Scientist: The target is a YbjN domain-containing protein from Actinomycetes.

Target sequence: MATWADLKSYARSNYKISDEQQDLIKLVFETGNLRSQAVLLCHVTLADADEDWVQIESPFGELNSVNLVQALREVGNTLCGGVSVVGDMVTFRHAVPLLNLNINEFERPLALVTSTADRLEHLLTGADRY

Starting nanobody, numbered sequentially: QVQLVESGGGPVEAGGSLRLSCAASGRTSGVILMAWFRQAPGKEREFLSVLNVIEGLRSIADSVKGRFTMSRDPAKITVYLQMNGLKPEDTAVYYCAASKSDDWYRARLEEIYDDWGQGTQVTVSS

Structure prediction before any mutation:
């Protein structure tokens, strides 16, 4: 897998896609107990190095309703990824370069982003549990 | 307010090249996105390219990919648009725009840009 086009083709064959644009694919994963998690694959170029990357990003709550200190403590022990804010959404994000990307170097971070964001959403935005 | 000044436009023969510049001044603190748009006569404004000025993340419209390249001066809030292989269809007013938004997913939309330059005319002759 070496290009964004290669990754798009792989995603069409292996995942459920709910939206697709030039530089964006939205994946949907079923995570158990009738829940699902959206994961965004975003193609970006690091301009100064002319490098193509994919951001693997999943929102887990709204900025004004999520306990950010708790979120940071939860992700402090994750293997990869971090907490970001995009607009009014709090997200869990990891990025990998596309050049020479092996399937496991994409799928393993994708699985971790998916499971971590689902866990954070459940813990931090559940009804009366928070 | 951010003031944006485009330069580098003008007449050019088909197949030629131009390099546009956009210098930002004024209250530039907090600017995150800078973008190029164009508007041909009788058409709606078209997104061309955007750059996050913090780390230099870039995206470019498929319609100009391979011919146009956006770049920046990392020492200041200045961005460039290198235009190669110009065609008569590229004749338009070219605009620079700036935003303090961090929303990369909406970066192609005119509505997130708060400040716009006056534009520079590019005219490509046959």
């Amino acid at each position: 897998m070496a290009t964004w086009a290669d990754l798009k083709s792989y995603a069409r064959s292996n995942y459920k896609i709910s939206d697709e644009q030039q530089d964006l694919i939205k994946l949907v994963f079923e995570t158990g107990n009738l829940r699902s998690q959206a994961v965004l694959l975003c193609h970006v170029t690091l301009a100064d190095a002319d490098e193509d990357w994919v951001q693997i990003e999943s929102p887990f709550g709204e900025l004004n309703s999520v306990n950010l200190v708790q979120a940071l403590r939860e992700v402090g022990n994750t293997l990869c990824g971090g907490v970001s804010v995009v607009g009014d959404m709090v997200t869990f994000r990891h990025a990998v370069p596309l050049l020479n990307l092996n399937i496991n170097e994409f799928e393993r971070p994708l699985a971790l982003v998916t499971s971590t964001a689902d866990r954070l959403e459940h813990l931090l935005t559940g009804a009366d549990r928070y | 307010q951010v003031q944006l000044v485009e330069s580098g436009g003008g007449p050019v023969e088909a197949g030629g090249s131009l390099r546009l510049s956009c210098a930002a001044s004024g209250r530039t603190s907090g600017v995150i996105l800078m973008a190029w748009f164009r508007q041909a006569p009788g058409k709606e404004r078209e997104f061309l390219s955007v750059l996050n000025v913090i780390e230099g993340l870039r995206s470019i419209a498929d319609s100009v990919k391979g011919r146009f390249t956006m770049s920046r001066d990392p020492a200041k809030i200045t961005v460039y648009l290198q235009m190669n292989g110009l065609k008569p269809e590229d004749t338009a007013v070219y605009y620079c725009a700036a935003s303090k938004s961090d929303d990369w997913y909406r970066a192609r939309l005119e509505e997130i840009y708060d400040d716009w330059g006056q534009g520079t005319q590019v005219t490509v002759s046959s």

Colleague: Every structure and binding outcome here is a computed prediction, with nothing measured.

Scientist: What does R108K do in the binder's CDR3?

Colleague: It is predicted to be tolerated. Arginine forms a salt bridge with target D23, whereas lysine only grazes Q22 and D23. That bridge seems dispensable, but the starting design remains the incumbent, our best so far.

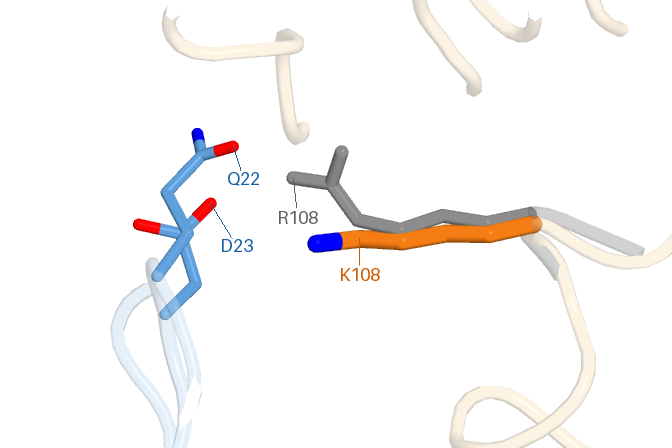
R108K beside target Q22 and D23, with the old side chain gray, the new one orange and target residues blue. Each close-up shows one of several predicted models, with close polar atoms joined by dashes; the description keeps to bonds found in a majority of the models.

Scientist: What about R58Y+D102I+Y105L?

Colleague: Predicted binding is far weaker. In the incumbent, R58 in CDR2 pairs with target D50. In CDR3, D102 hydrogen-bonds to the backbone of target G87, while Y105 rests against L24, L40, C42, E57 and V86. The candidate has no reliable placement, so the loss can't be traced to one mutation.

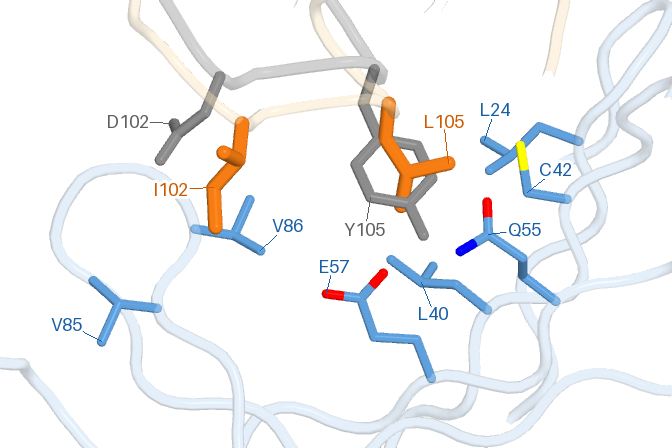
Y105L and D102I with target L24, L40, C42, Q55, E57, V85 and V86.

Scientist: And E55R+L57M+D102Y?

Colleague: That is predicted to be severely damaging. Originally, CDR2's E55 skims target L46, and L57 lies against it. The candidate reverses a charge, reshapes that hydrophobic contact and puts a bulky ring at 102. Any of these could matter, and the modelled complex is too uncertain to say which.

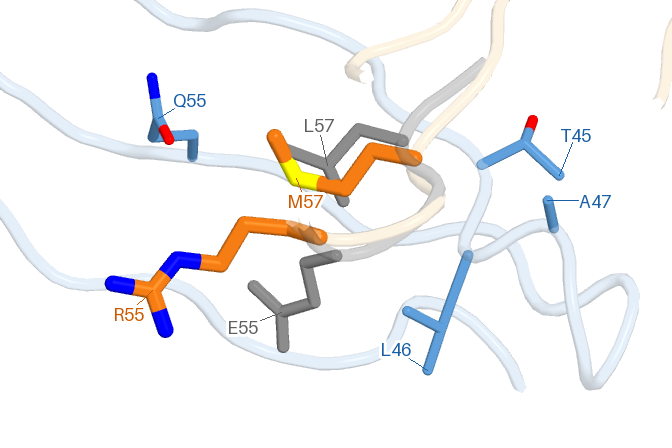
L57M and E55R near target T45, L46, A47 and Q55.

Scientist: How does W104R fare in CDR3?

Colleague: Predicted affinity increases, making this the new incumbent. Tryptophan leans on target V44. Arginine instead lies against C42 and Q55, hydrogen-bonds to Q55 and forms a salt bridge with E57. A long, charged side chain probably suits these polar neighbours, despite the nearby positive charge of target R93 and the loss of binder S59's hydrogen bond to D23.

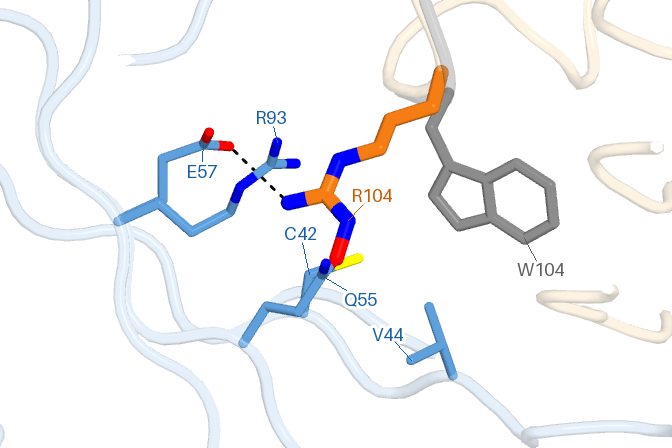
W104R among target C42, V44, Q55, E57 and R93.

Scientist: From there, what happens with V31T+D102N+R104W?

Colleague: Predicted binding is about the same, so the incumbent stays. Position 31 in CDR1 has no lasting contact either way. Tryptophan returns to target V44, and binder S59 regains its bond to D23. N102 hydrogen-bonds to the target backbone at V85 as well as G87, which may offset losing the arginine.

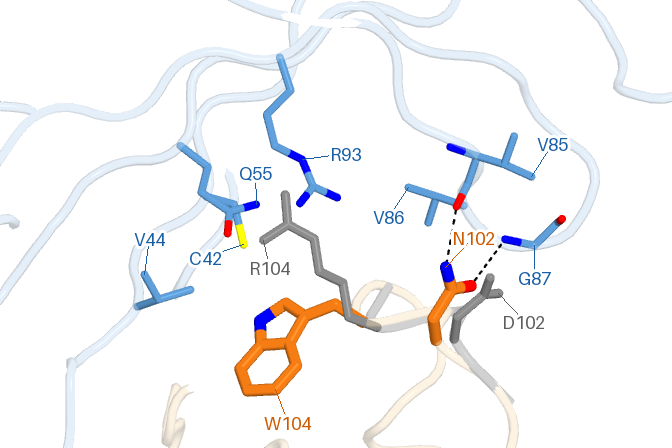
R104W and D102N with target C42, V44, Q55, V85, V86, G87 and R93.

Scientist: What about R58V+D102E?

Colleague: Predicted affinity decreases sharply. Valine keeps the backbone hydrogen bond to target T45 and the contact with A47, but loses the D50 salt bridge and the packing against T45. The longer E102 gives up the G87 bond, and binder R104 eases off target Q55. Either mutation could be responsible.

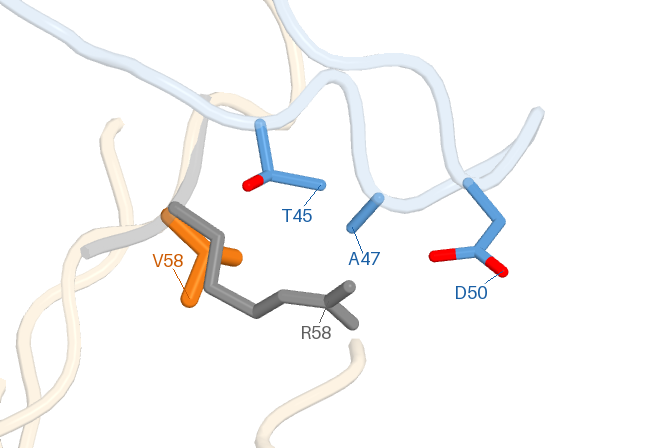
R58V beside target T45, A47 and D50.

Scientist: What does L51V do in CDR2?

Colleague: It is predicted to be highly damaging. Leucine only brushes target A47, and valine makes no persistent contact, which hardly explains so large an effect. However, binder R104 also loses its E57 salt bridge and its packing against Q55. Leucine may help hold the binding loops in position.

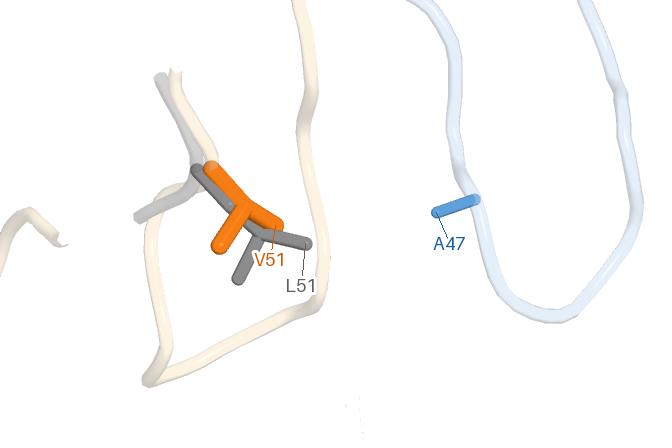
L51V near target A47.

Scientist: And D103E in CDR3?

Colleague: This mutation is predicted to be tolerated, leaving the incumbent in place. Aspartate sits against target G87, while the longer glutamate only skims V86 and G87. Binder R104 also stops packing against C42 and Q55, so these contacts appear to have some slack.

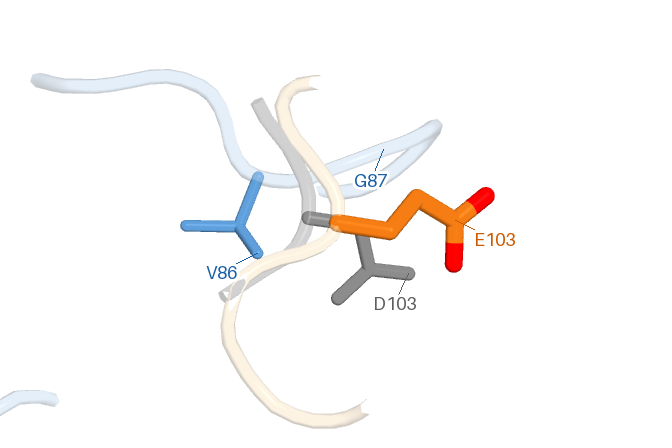
D103E beside target V86 and G87.

Scientist: How about S59F+D102S+R108K?

Colleague: Predicted binding is much weaker, with no dependable arrangement of the complex. CDR2's small S59 sits just within reach of target D23, H43 and V44, where a phenyl ring might crowd. Serine at 102 might fall short of G87. R108K was tolerated alone earlier, so suspicion falls on the other two.

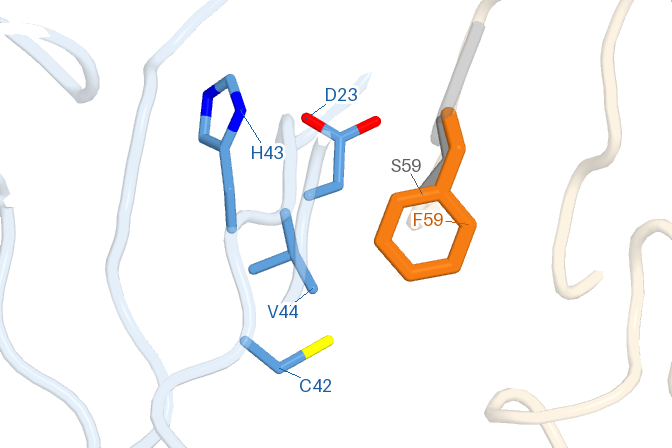
S59F near target D23, C42, H43 and V44.

Scientist: And D102N+R104W, without the CDR1 mutation?

Colleague: Predicted affinity is essentially unchanged, and the incumbent holds. Again, tryptophan trades arginine's polar contacts for target V44, and N102 adds the V85 bond. This candidate is just the starting design with D102N, yet it matches the incumbent, suggesting asparagine helps. Its amide can donate hydrogen bonds to backbone carbonyls, which a charged aspartate cannot.

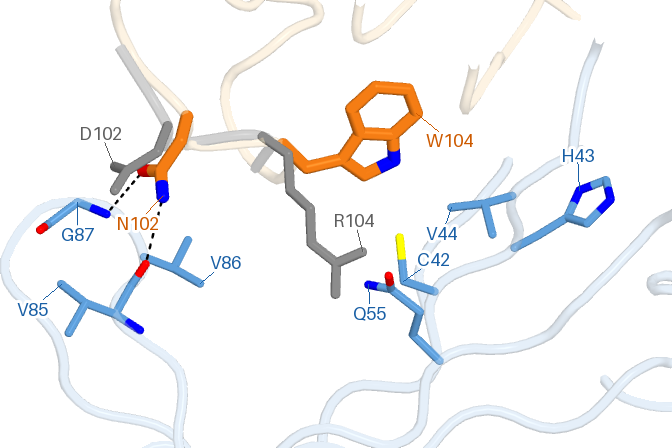
R104W and D102N with target C42, H43, V44, Q55, V85, V86 and G87.

Scientist: What comes of E55D+R104L+Y105N?

Colleague: The combination is predicted to be very damaging, and no trustworthy complex emerges. Leucine cannot reproduce R104's polar bonds to target Q55 and E57, and asparagine is too small and polar to replace Y105's ring. Those losses seem likelier causes than shortening the peripheral binder E55, though none is tested separately.

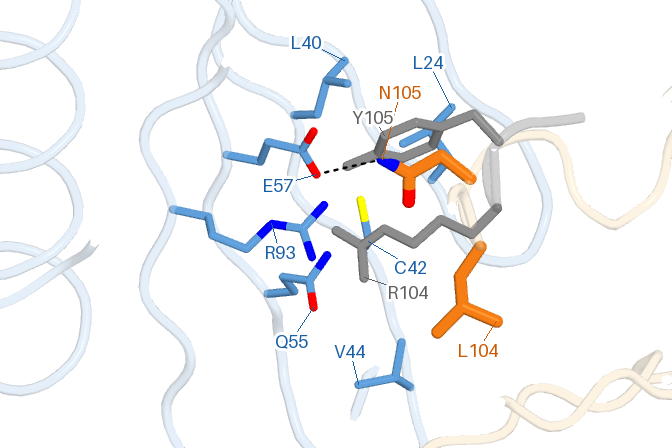
Y105N and R104L with target L24, L40, C42, V44, Q55, E57 and R93.

Scientist: What about E55A+D102N?

Colleague: This pair is predicted to be advantageous and becomes the incumbent. N102 again bonds to the target backbone at V85 and G87, and binder D103 gains contact with V86, though R104 packs less against Q55. Alanine at 55 still grazes target L46 and removes a negative charge near D48, perhaps easing repulsion. Both mutations may contribute.

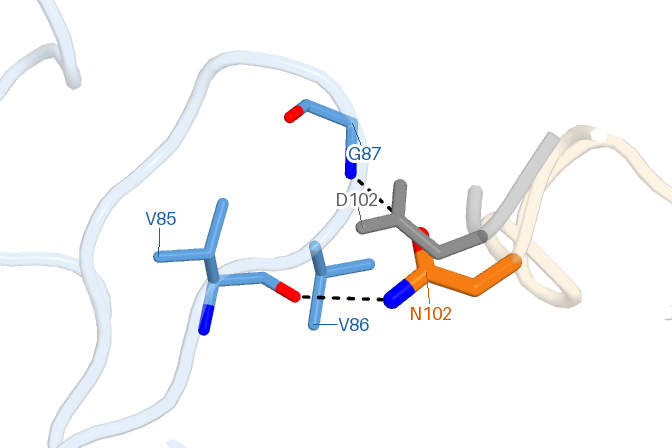
D102N beside target V85, V86 and G87.

Scientist: How does N52D+R106K+I112L compare with that?

Colleague: Predicted binding is stronger, so all three mutations carry forward. Position 52 is in CDR2, and 106 and 112 are in CDR3. None contacts the target consistently before or after, so the contacts don't explain the gain. An effect on loop shape is possible.

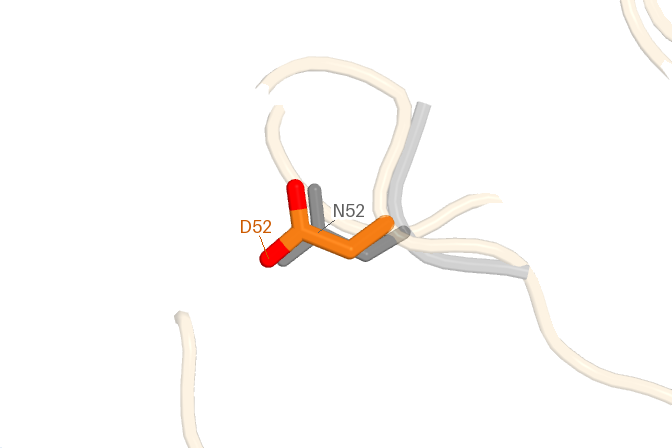
N52D, with no target residue close enough to be drawn.

Scientist: What does R58F do alone?

Colleague: Predicted affinity decreases. Phenylalanine preserves the backbone bond to target T45 and the packing against T45 and A47, and binder S59 even gains a bond to the backbone of H43. What disappears is the D50 salt bridge, suggesting that arginine's charge matters here.

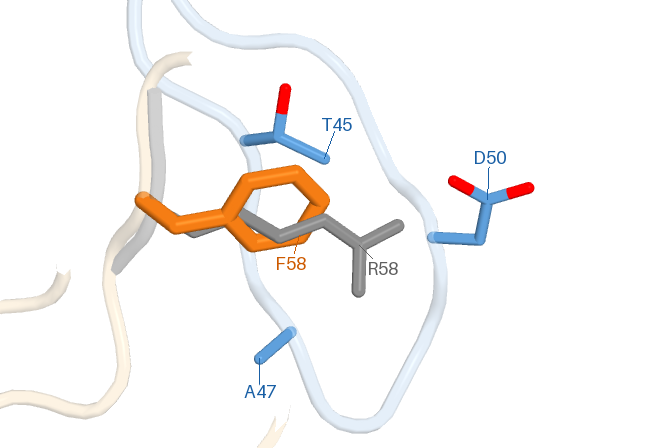
R58F beside target T45, A47 and D50.

Scientist: And R58H?

Colleague: Predicted binding is far weaker than the incumbent's. Histidine, shorter and mostly uncharged, also fails to pair with target D50. It keeps the T45 contacts but loses A47, and binder D103 comes away from G87. Those extra losses may explain why it fares worse than phenylalanine.

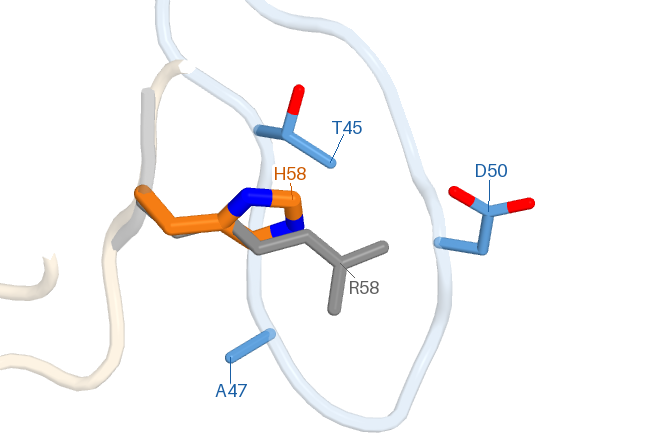
R58H beside target T45, A47 and D50.

Scientist: What about A55L+Y105L?

Colleague: Predicted affinity decreases steeply, so the incumbent stays. Leucine at 55 grazes target L46 much as alanine does. Y105 spans target L24, L40, C42, E57, V86 and M89 and hydrogen-bonds to E57, whereas leucine reaches only L24. Binder D103 also loses G87, while R104 is no longer close to R93. Losing tyrosine is the likelier cause, although the mutations come together.

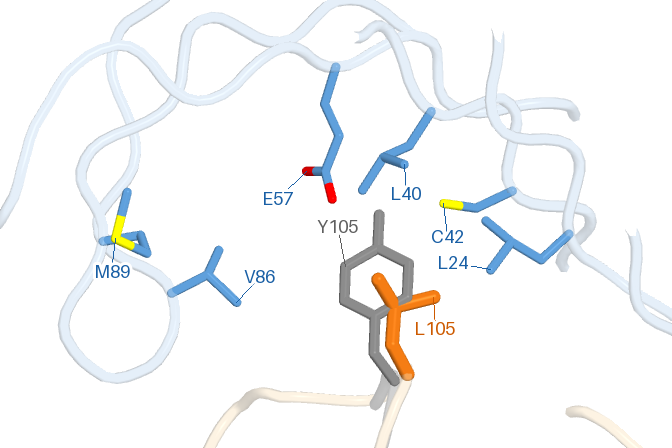
Y105L with target L24, L40, C42, E57, V86 and M89.

Scientist: Which design is best overall?

Colleague: The one carrying N52D+E55A+D102N+W104R+R106K+I112L. Its predicted binding is far stronger than the starting design's, and its modelled interface is confident.

Final sequence: QVQLVESGGGPVEAGGSLRLSCAASGRTSGVILMAWFRQAPGKEREFLSVLDVIAGLRSIADSVKGRFTMSRDPAKITVYLQMNGLKPEDTAVYYCAASKSNDRYKARLEELYDDWGQGTQVTVSS

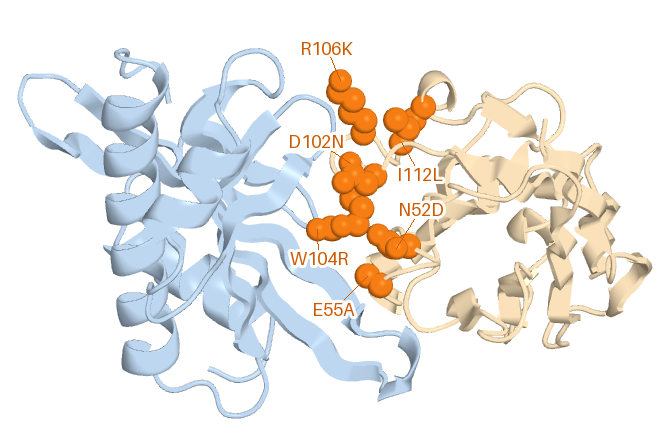
The final complex, with the target pale blue, the binder pale orange and side chains that differ from the start as orange spheres.

Scientist: So what does this target want from a binder?

Colleague: The predictions favor a CDR2 that lies along the target's strand, with backbone bonds from binder G56 to A47 and R58 to T45. Position 58 needs a long, positive side chain for target D50, and hydrophobic L57 covers V44 and L46. From the framework, I60 and D62 bond to target Q22 and R72 pairs with D48, though these positions go untested.

In CDR3, they favor tyrosine at 105, with its ring on the hydrophobic patch and its hydroxyl available to target E57, and a neutral amide at 102 for the V85 and G87 backbone. Arginine is favored at 104, where the final model keeps its hydrogen bond to target Q55, though not the E57 salt bridge. Positions 103 and 108 accept the similar residues tried.

The predictions argue against removing the charge at binder 58 or shortening L51, despite how little it touches the target. Smaller side chains at 105 and bulky ones at 59 or 102 also look risky, though that evidence comes only from combined mutations.